# Shaping a minibinder for a Megamonas restriction endonuclease

A tryptophan in a loop marks one end of this site on a Megamonas restriction endonuclease, which also takes in a β-strand and a helix. The binder is a 92-residue miniprotein. All structures and outcomes here are computed predictions, not laboratory measurements.

Target sequence: MKTYIECKYWNSNKTIGREEIQKLAGAAMMDGVKNAIFITTSTYNENAFETARALNKNGFNINLWTTKDLLAFINK

Starting binder: QKYIVEVGGVEVELSEEQFERFRAAYRRFRSTFASEFEKLADEVRRRHEDSGESIEDLLHRSSIPFEIEATDPIHILAIAFLYDQFLKELLQ

Co-folded model of the target and the binder:
Amino acid sequence: MKTYIECKYWNSNKTIGREEIQKLAGAAMMDGVKNAIFITTSTYNENAFETARALNKNGFNINLWTTKDLLAFINK
Amino acid sequence: QKYIVEVGGVEVELSEEQFERFRAAYRRFRSTFASEFEKLADEVRRRHEDSGESIEDLLHRSSIPFEIEATDPIHILAIAFLYDQFLKELLQ
Repeated sequence: MKTYIECKYWNSNKTIGREEIQKLAGAAMMDGVKNAIFITTSTYNENAFETARALNKNGFNINLWTTKDLLAFINK
Repeated sequence: QKYIVEVGGVEVELSEEQFERFRAAYRRFRSTFASEFEKLADEVRRRHEDSGESIEDLLHRSSIPFEIEATDPIHILAIAFLYDQFLKELLQ
């Protein structure tokens, strides 16, 4: 099963919003890939999370991670 | 015995077993990732020359979708580490 990994806004203070999530989903759809993990050193606003939830209701599996989330998953 | 890997300013402590999986993933992904990053860097430089936008701004808005078959967090750490490493080298 193919999964896209995308690192964005690395070492930046910019917050990731809806538009970036839509772009990731669009790229994945063009390649027939529905599973994606977005990773940033920054943060996501509520619109980004809302967008991911909406996509996930429609057959995607979009995961919004920070580098701190990655640390938490590794330490489980 | 513990190992430390730093990604994006976050230190990740790995067991010896986790570190061996990390090293294996890093070696496995490095050449493909470098090829994809080189394409991005070339496109960013081209856009910078055409539009005058800063290379840093272009990089922050750009994507390297890296495709893998598994979702092992250690493999994902290796990909993030490669991105962090290559981005730092390009911006310096």

At the start, the binder's third strand pairs with the target's first, while its third helix lies against the target's Trp10, Leu70 and Ile74. Each design mutates the parent sequence, meaning the best binder so far, and is compared with it.

## 1. S63E

Binder Ser63, in a loop, hydrogen-bonds to target Glu6 and Lys8. Is S63E a neutral change for predicted binding?

No, it is detrimental. Glutamate gives up those bonds for a salt bridge to target Lys23. A negative charge may be unwelcome so near the target's Glu6.

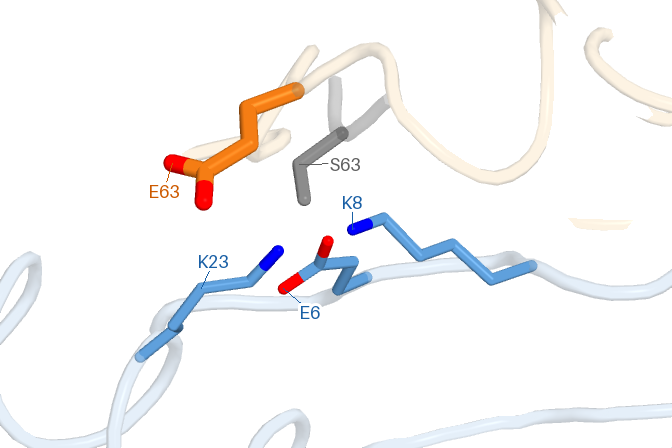
S63E near Glu6, Lys8 and Lys23, with the old side chain gray, the new one orange and target residues blue. These views use one predicted model apiece and draw its polar contacts as dashes; the text counts only contacts that most of the models share.

## 2. I68H

Binder Ile68, in the third strand, pairs with target Thr3 and rests against target Ile5. Is I68H likely to harm binding?

No, it is predicted to be neutral, and the parent stays. Histidine loses the side-chain contact but keeps the backbone hydrogen bond, which may matter more here.

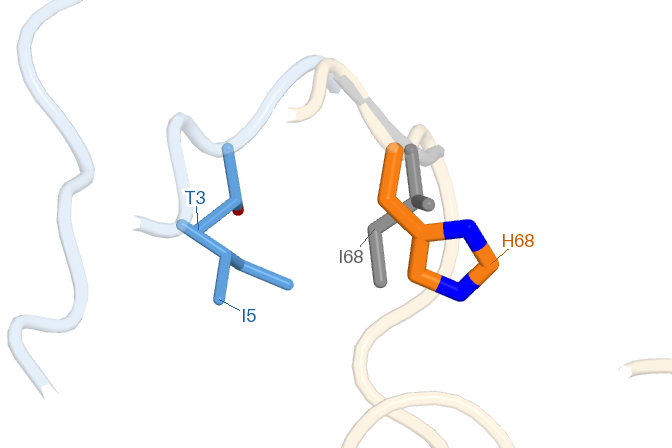
I68H with target Thr3 and Ile5.

## 3. Y83M

Binder Tyr83, in the third helix, touches target Cys7 and Trp10. How does Y83M affect recognition?

Predicted recognition is essentially unchanged, so tyrosine stays. Methionine holds only the Cys7 contact, while binder His60 now meets target Trp10. An aromatic ring seems optional.

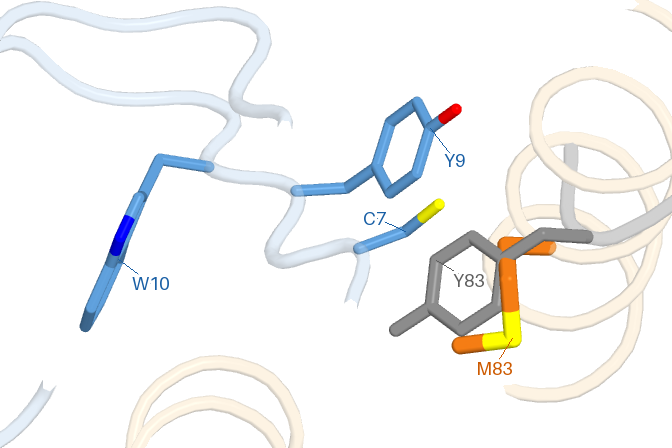
Y83M with target Cys7, Tyr9 and Trp10.

## 4. V10G/Y83Q

Binder Val10, in the second strand, grazes target Thr67 and Leu71, and Tyr83 touches target Cys7 and Trp10. How does V10G/Y83Q compare with the parent sequence?

It probably underperforms. Glutamine hydrogen-bonds to the target's Cys7 backbone, but it and binder Val7 lose touch with target Trp10. Either a polar group in a nonpolar patch or a strand loosened by glycine could be responsible.

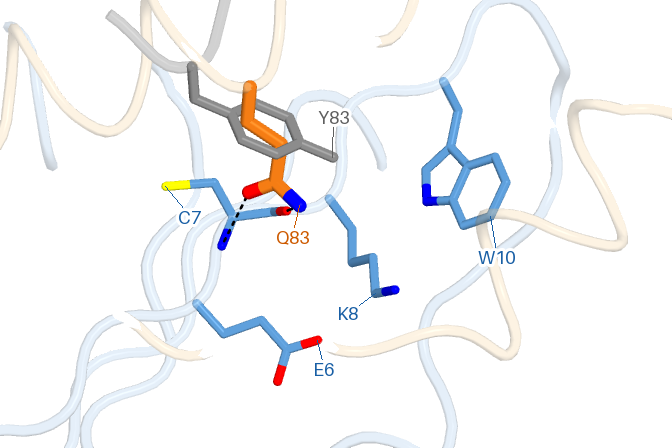
Y83Q with target Glu6, Cys7, Lys8 and Trp10.

## 5. S63P/A80S

Binder Ser63 bonds to target Glu6 and Lys8, and Ala80, in the third helix, meets target Trp10. What is the verdict on S63P/A80S?

It is predicted to be neutral and is not kept. Both new residues only brush the target. Ser63's hydrogen bonds thus appear dispensable, and serine may be small enough to stand in for alanine.

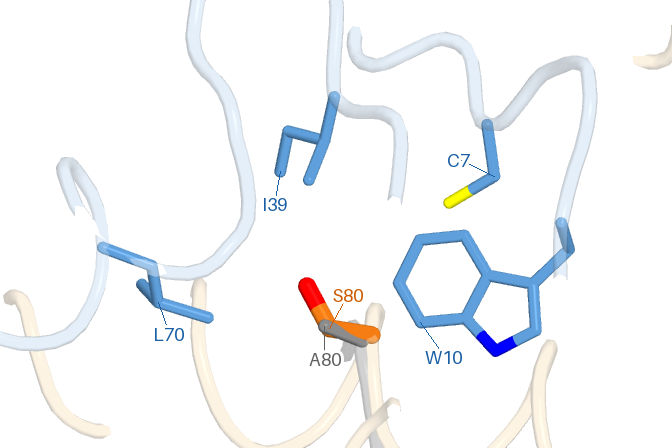
A80S with target Cys7, Trp10, Ile39 and Leu70.

## 6. V7E/P65A

Binder Val7, in the first strand, leans on target Trp10, and loop residue Pro65 on target Tyr4. True or false: V7E/P65A boosts predicted affinity?

False, it falls. Alanine still reaches target Tyr4, but glutamate leaves target Trp10, as does binder Tyr83. Lost nonpolar cover is a plausible cause, though losing proline's rigidity could contribute.

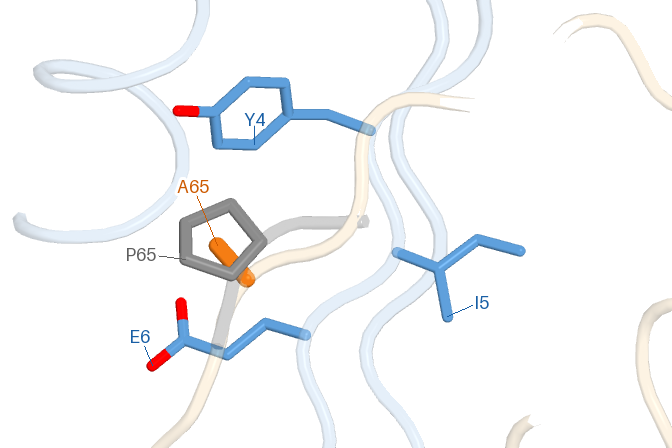
P65A with target Tyr4, Ile5 and Glu6.

## 7. A80G/L87K

Binder Ala80 and Leu87, both in the third helix, touch target Trp10. Is A80G/L87K neutral for predicted binding?

No, it is detrimental. Glycine hardly reaches the tryptophan, and lysine hydrogen-bonds to its backbone instead. Both give up nonpolar contact, and glycine may also weaken the helix.

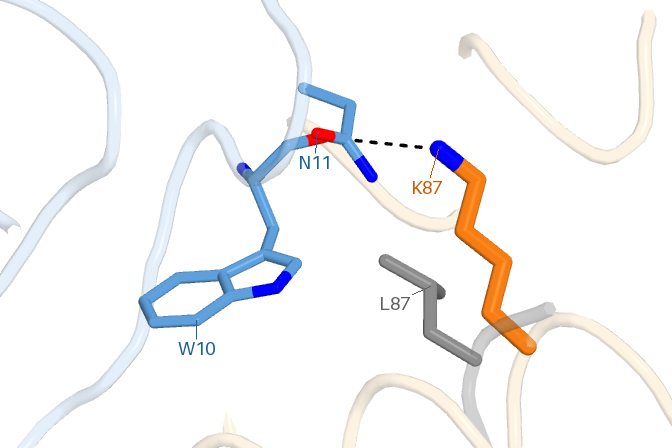
L87K with target Trp10 and Asn11.

## 8. V10E

Binder Val10 makes only glancing contact with target Thr67 and Leu71. Is V10E likely to harm binding?

No, it is predicted to help, and it becomes the parent sequence. The longer glutamate lies against target Lys68 and Leu71. Its reach probably helps, and its charge may suit the lysine, although no salt bridge appears.

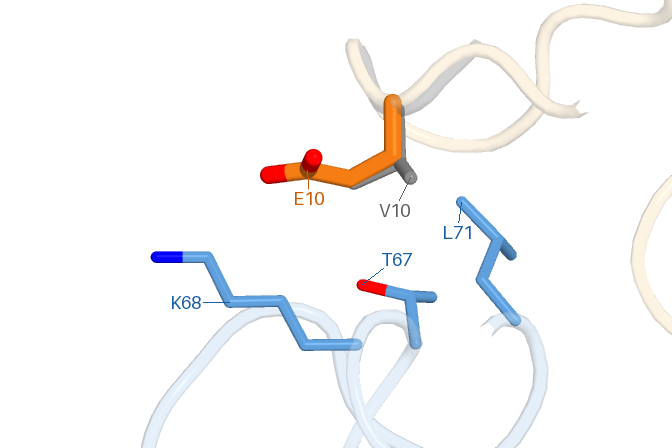
V10E with target Thr67, Lys68 and Leu71.

## 9. S63I/A80G

Binder Ser63 now bonds to target Glu6, while Ala80 skims target Cys7, Trp10 and Leu70. What does S63I/A80G do to recognition?

Predicted recognition suffers badly. The binder cannot be placed reliably, so there are no contacts to explain the result. Branched isoleucine might crowd the loop, or glycine might unsettle the helix.

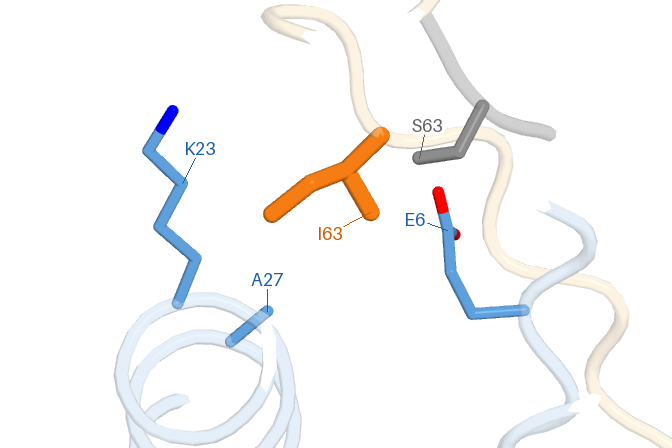
S63I with target Glu6, Lys23 and Ala27.

## 10. E67A/A70S

Binder Glu67, in the third strand, touches target Tyr4 and forms a salt bridge with target Lys2, but sits near the target's acidic Asp31. Loop residue Ala70 grazes target Met1. How does E67A/A70S compare with its parent?

It probably outperforms it, and both mutations carry forward. Alanine nestles against target Lys2 and Tyr4, while serine's backbone hydrogen-bonds to target Met1 and Thr3. Relieved charge repulsion, longer strand pairing or both could explain the gain.

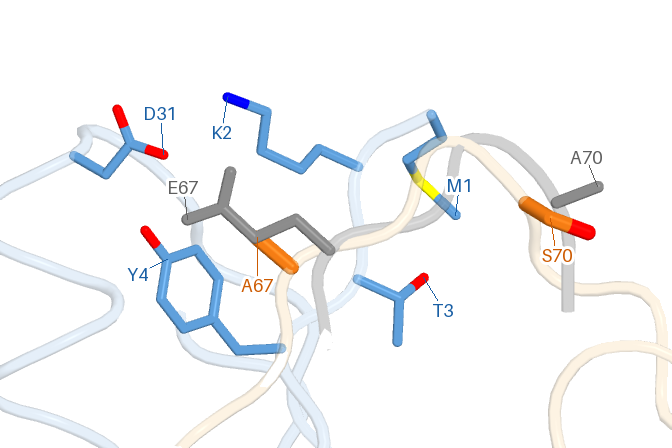
E67A/A70S with target Met1, Lys2, Thr3, Tyr4 and Asp31.

## 11. H60D/L87V

Binder His60, in the second helix, touches target Trp10 and bonds through its backbone to target Lys8. Leu87 now touches target Tyr9. What is the verdict on H60D/L87V?

It is predicted to be beneficial and becomes the parent sequence. Aspartate hydrogen-bonds to the target's Ser12 and Tyr9 backbone and forms a salt bridge with its Lys14. Valine settles against target Trp10. Both seem suited to this loop, and neither can claim the credit alone.

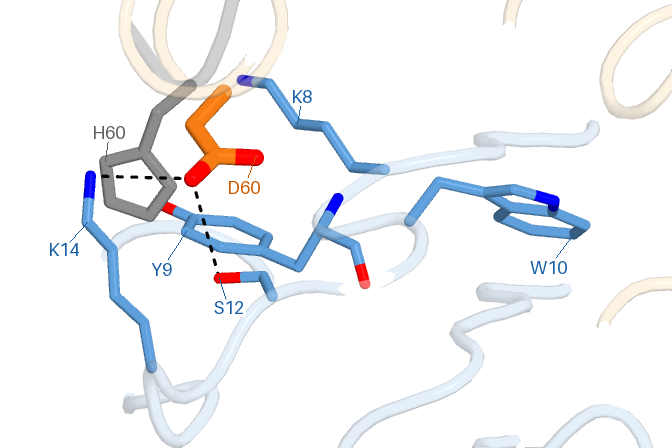
H60D with target Lys8, Tyr9, Trp10, Ser12 and Lys14.

## 12. E11W

Binder Glu11, in the second strand, just reaches target Leu71. True or false: E11W raises predicted affinity?

False, it stays level, and glutamate remains. Tryptophan makes the same faint contact, suggesting that this side chain points mostly away from the target.

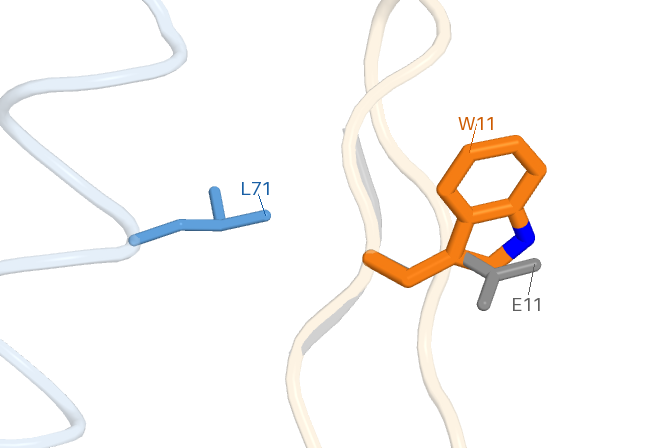
E11W with target Leu71.

## 13. E10Q/R61F

Binder Glu10 lies against target Thr67 and Lys68, and Arg61, in the second helix, brushes target Lys8. Is E10Q/R61F neutral for predicted binding?

No, it is detrimental. Glutamine touches target Lys68 and Leu71 but lacks a charge, and phenylalanine finds no firm contact. This fits a preference for an acid at binder position 10, though R61F could equally be responsible.

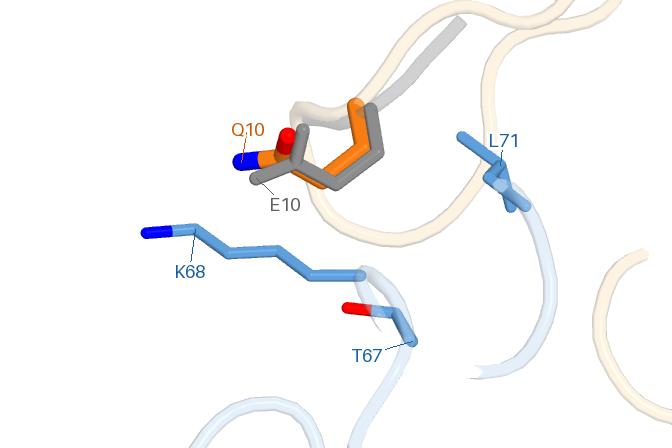
E10Q with target Thr67, Lys68 and Leu71.

## 14. E56T/F66W

Binder Glu56, in the second helix, has no lasting target contact. Loop residue Phe66 pairs with the target's Ile5 backbone and touches its Ile5 and Cys7. Is E56T/F66W likely to harm binding?

Yes, it is predicted to. Tryptophan keeps the backbone bond but loses both side-chain contacts, perhaps because it is too large. Threonine only skims the target's loop, and its share is unknown.

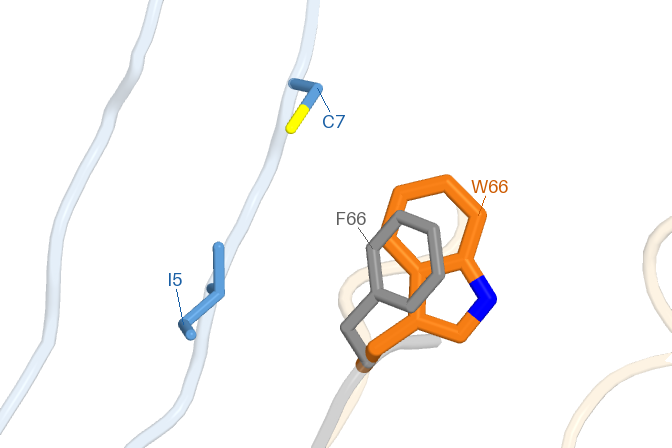
F66W with target Ile5 and Cys7.

## 15. E11F/A80Q

Binder Glu11 grazes target Leu71, and Ala80 sits lightly among target Cys7, Trp10, Ile39 and Leu70. How does E11F/A80Q affect recognition?

Predicted recognition drops sharply. Phenylalanine makes no lasting contact. Glutamine reaches target Ile39 and hydrogen-bonds to target Thr67, but binder Val7 and Val12 lose their hold on target Trp10 and Ile74. Since E11W was tolerated, crowding by glutamine is the likelier cause.

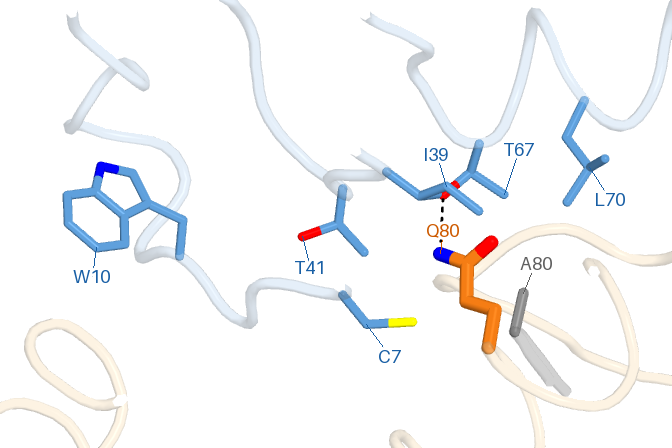
A80Q with target Cys7, Trp10, Ile39, Thr41, Thr67 and Leu70.

## 16. S70V

Binder Ser70 bonds through its backbone to target Met1 and Thr3. How does S70V compare with the parent sequence?

It probably matches it, so serine stays. Valine keeps the bond to Met1 and trades the other for side-chain contact with Thr3. The serine hydroxyl appears unnecessary.

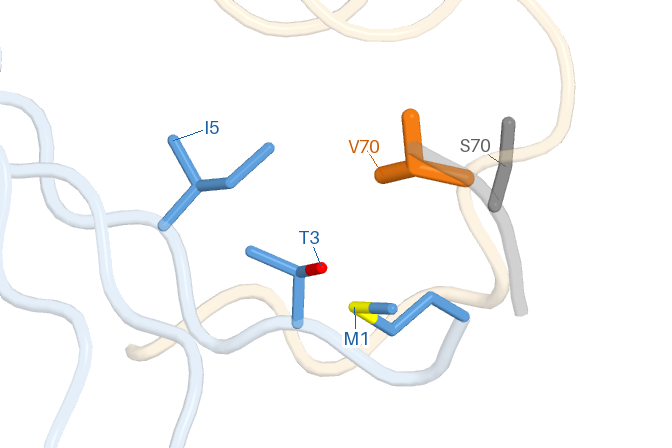
S70V with target Met1, Thr3 and Ile5.

## 17. V7G/S70F

Binder Val7 leans on target Trp10, and Ser70 bonds to target Met1 and Thr3. What is the verdict on V7G/S70F?

It is predicted to be strongly detrimental. Glycine loses the tryptophan and may destabilize its own strand. Phenylalanine keeps the Met1 bond and reaches target Ile37, but its bulk may disturb nearby contacts.

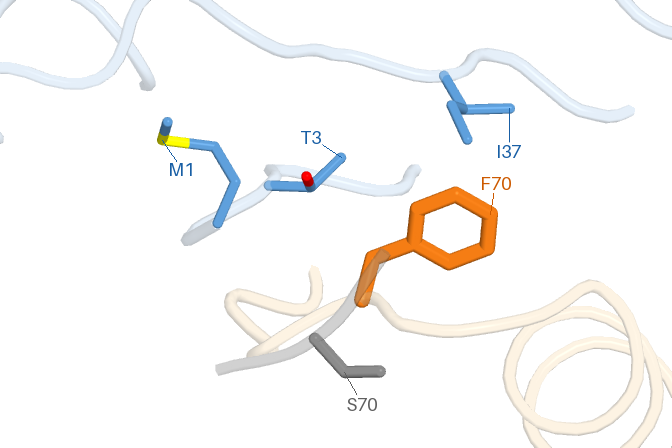
S70F with target Met1, Thr3 and Ile37.

## What this target wants

The best design, from step 11, carries V10E/H60D/E67A/A70S/L87V. Its modelled interface is confident, and it is predicted to bind far better than the starting binder.

Final binder: QKYIVEVGGEEVELSEEQFERFRAAYRRFRSTFASEFEKLADEVRRRHEDSGESIEDLLDRSSIPFAIESTDPIHILAIAFLYDQFVKELLQ

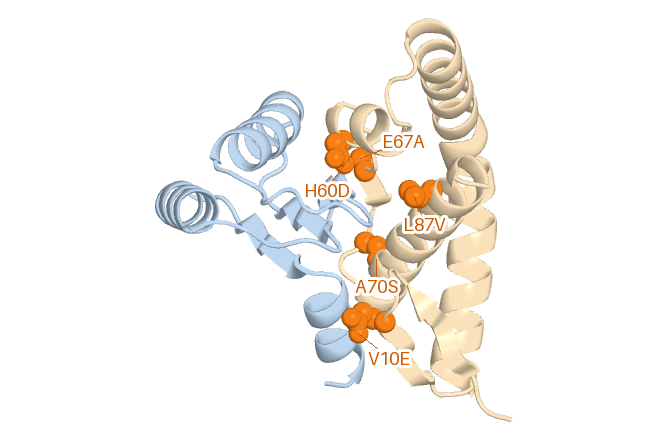
The final complex, with the target pale blue, the binder pale orange and side chains that differ from the start as orange spheres.

The predictions favor backbone pairing of binder positions 66, 68 and 70 with target Ile5, Thr3 and Met1. Phenylalanine suits 66 and alanine suits 67, while 68 and 70 allow some variety.

They also favor nonpolar cover for target Trp10 from binder positions 7, 83 and 87, beside a small alanine or serine at 80. Binder Val12, Ile74, Ile76 and Leu77 supply further hydrophobic contact, and Asp84 hydrogen-bonds to the tryptophan, though these go untested. Acids fit at binder position 10, near target Lys68, and at 60, near target Lys14.

Avoid glutamate at binder position 63. With less certainty, because these come from paired mutations, avoid isoleucine at 63, glycine or glutamine at 80, tryptophan at 66, and glycine or glutamate at 7.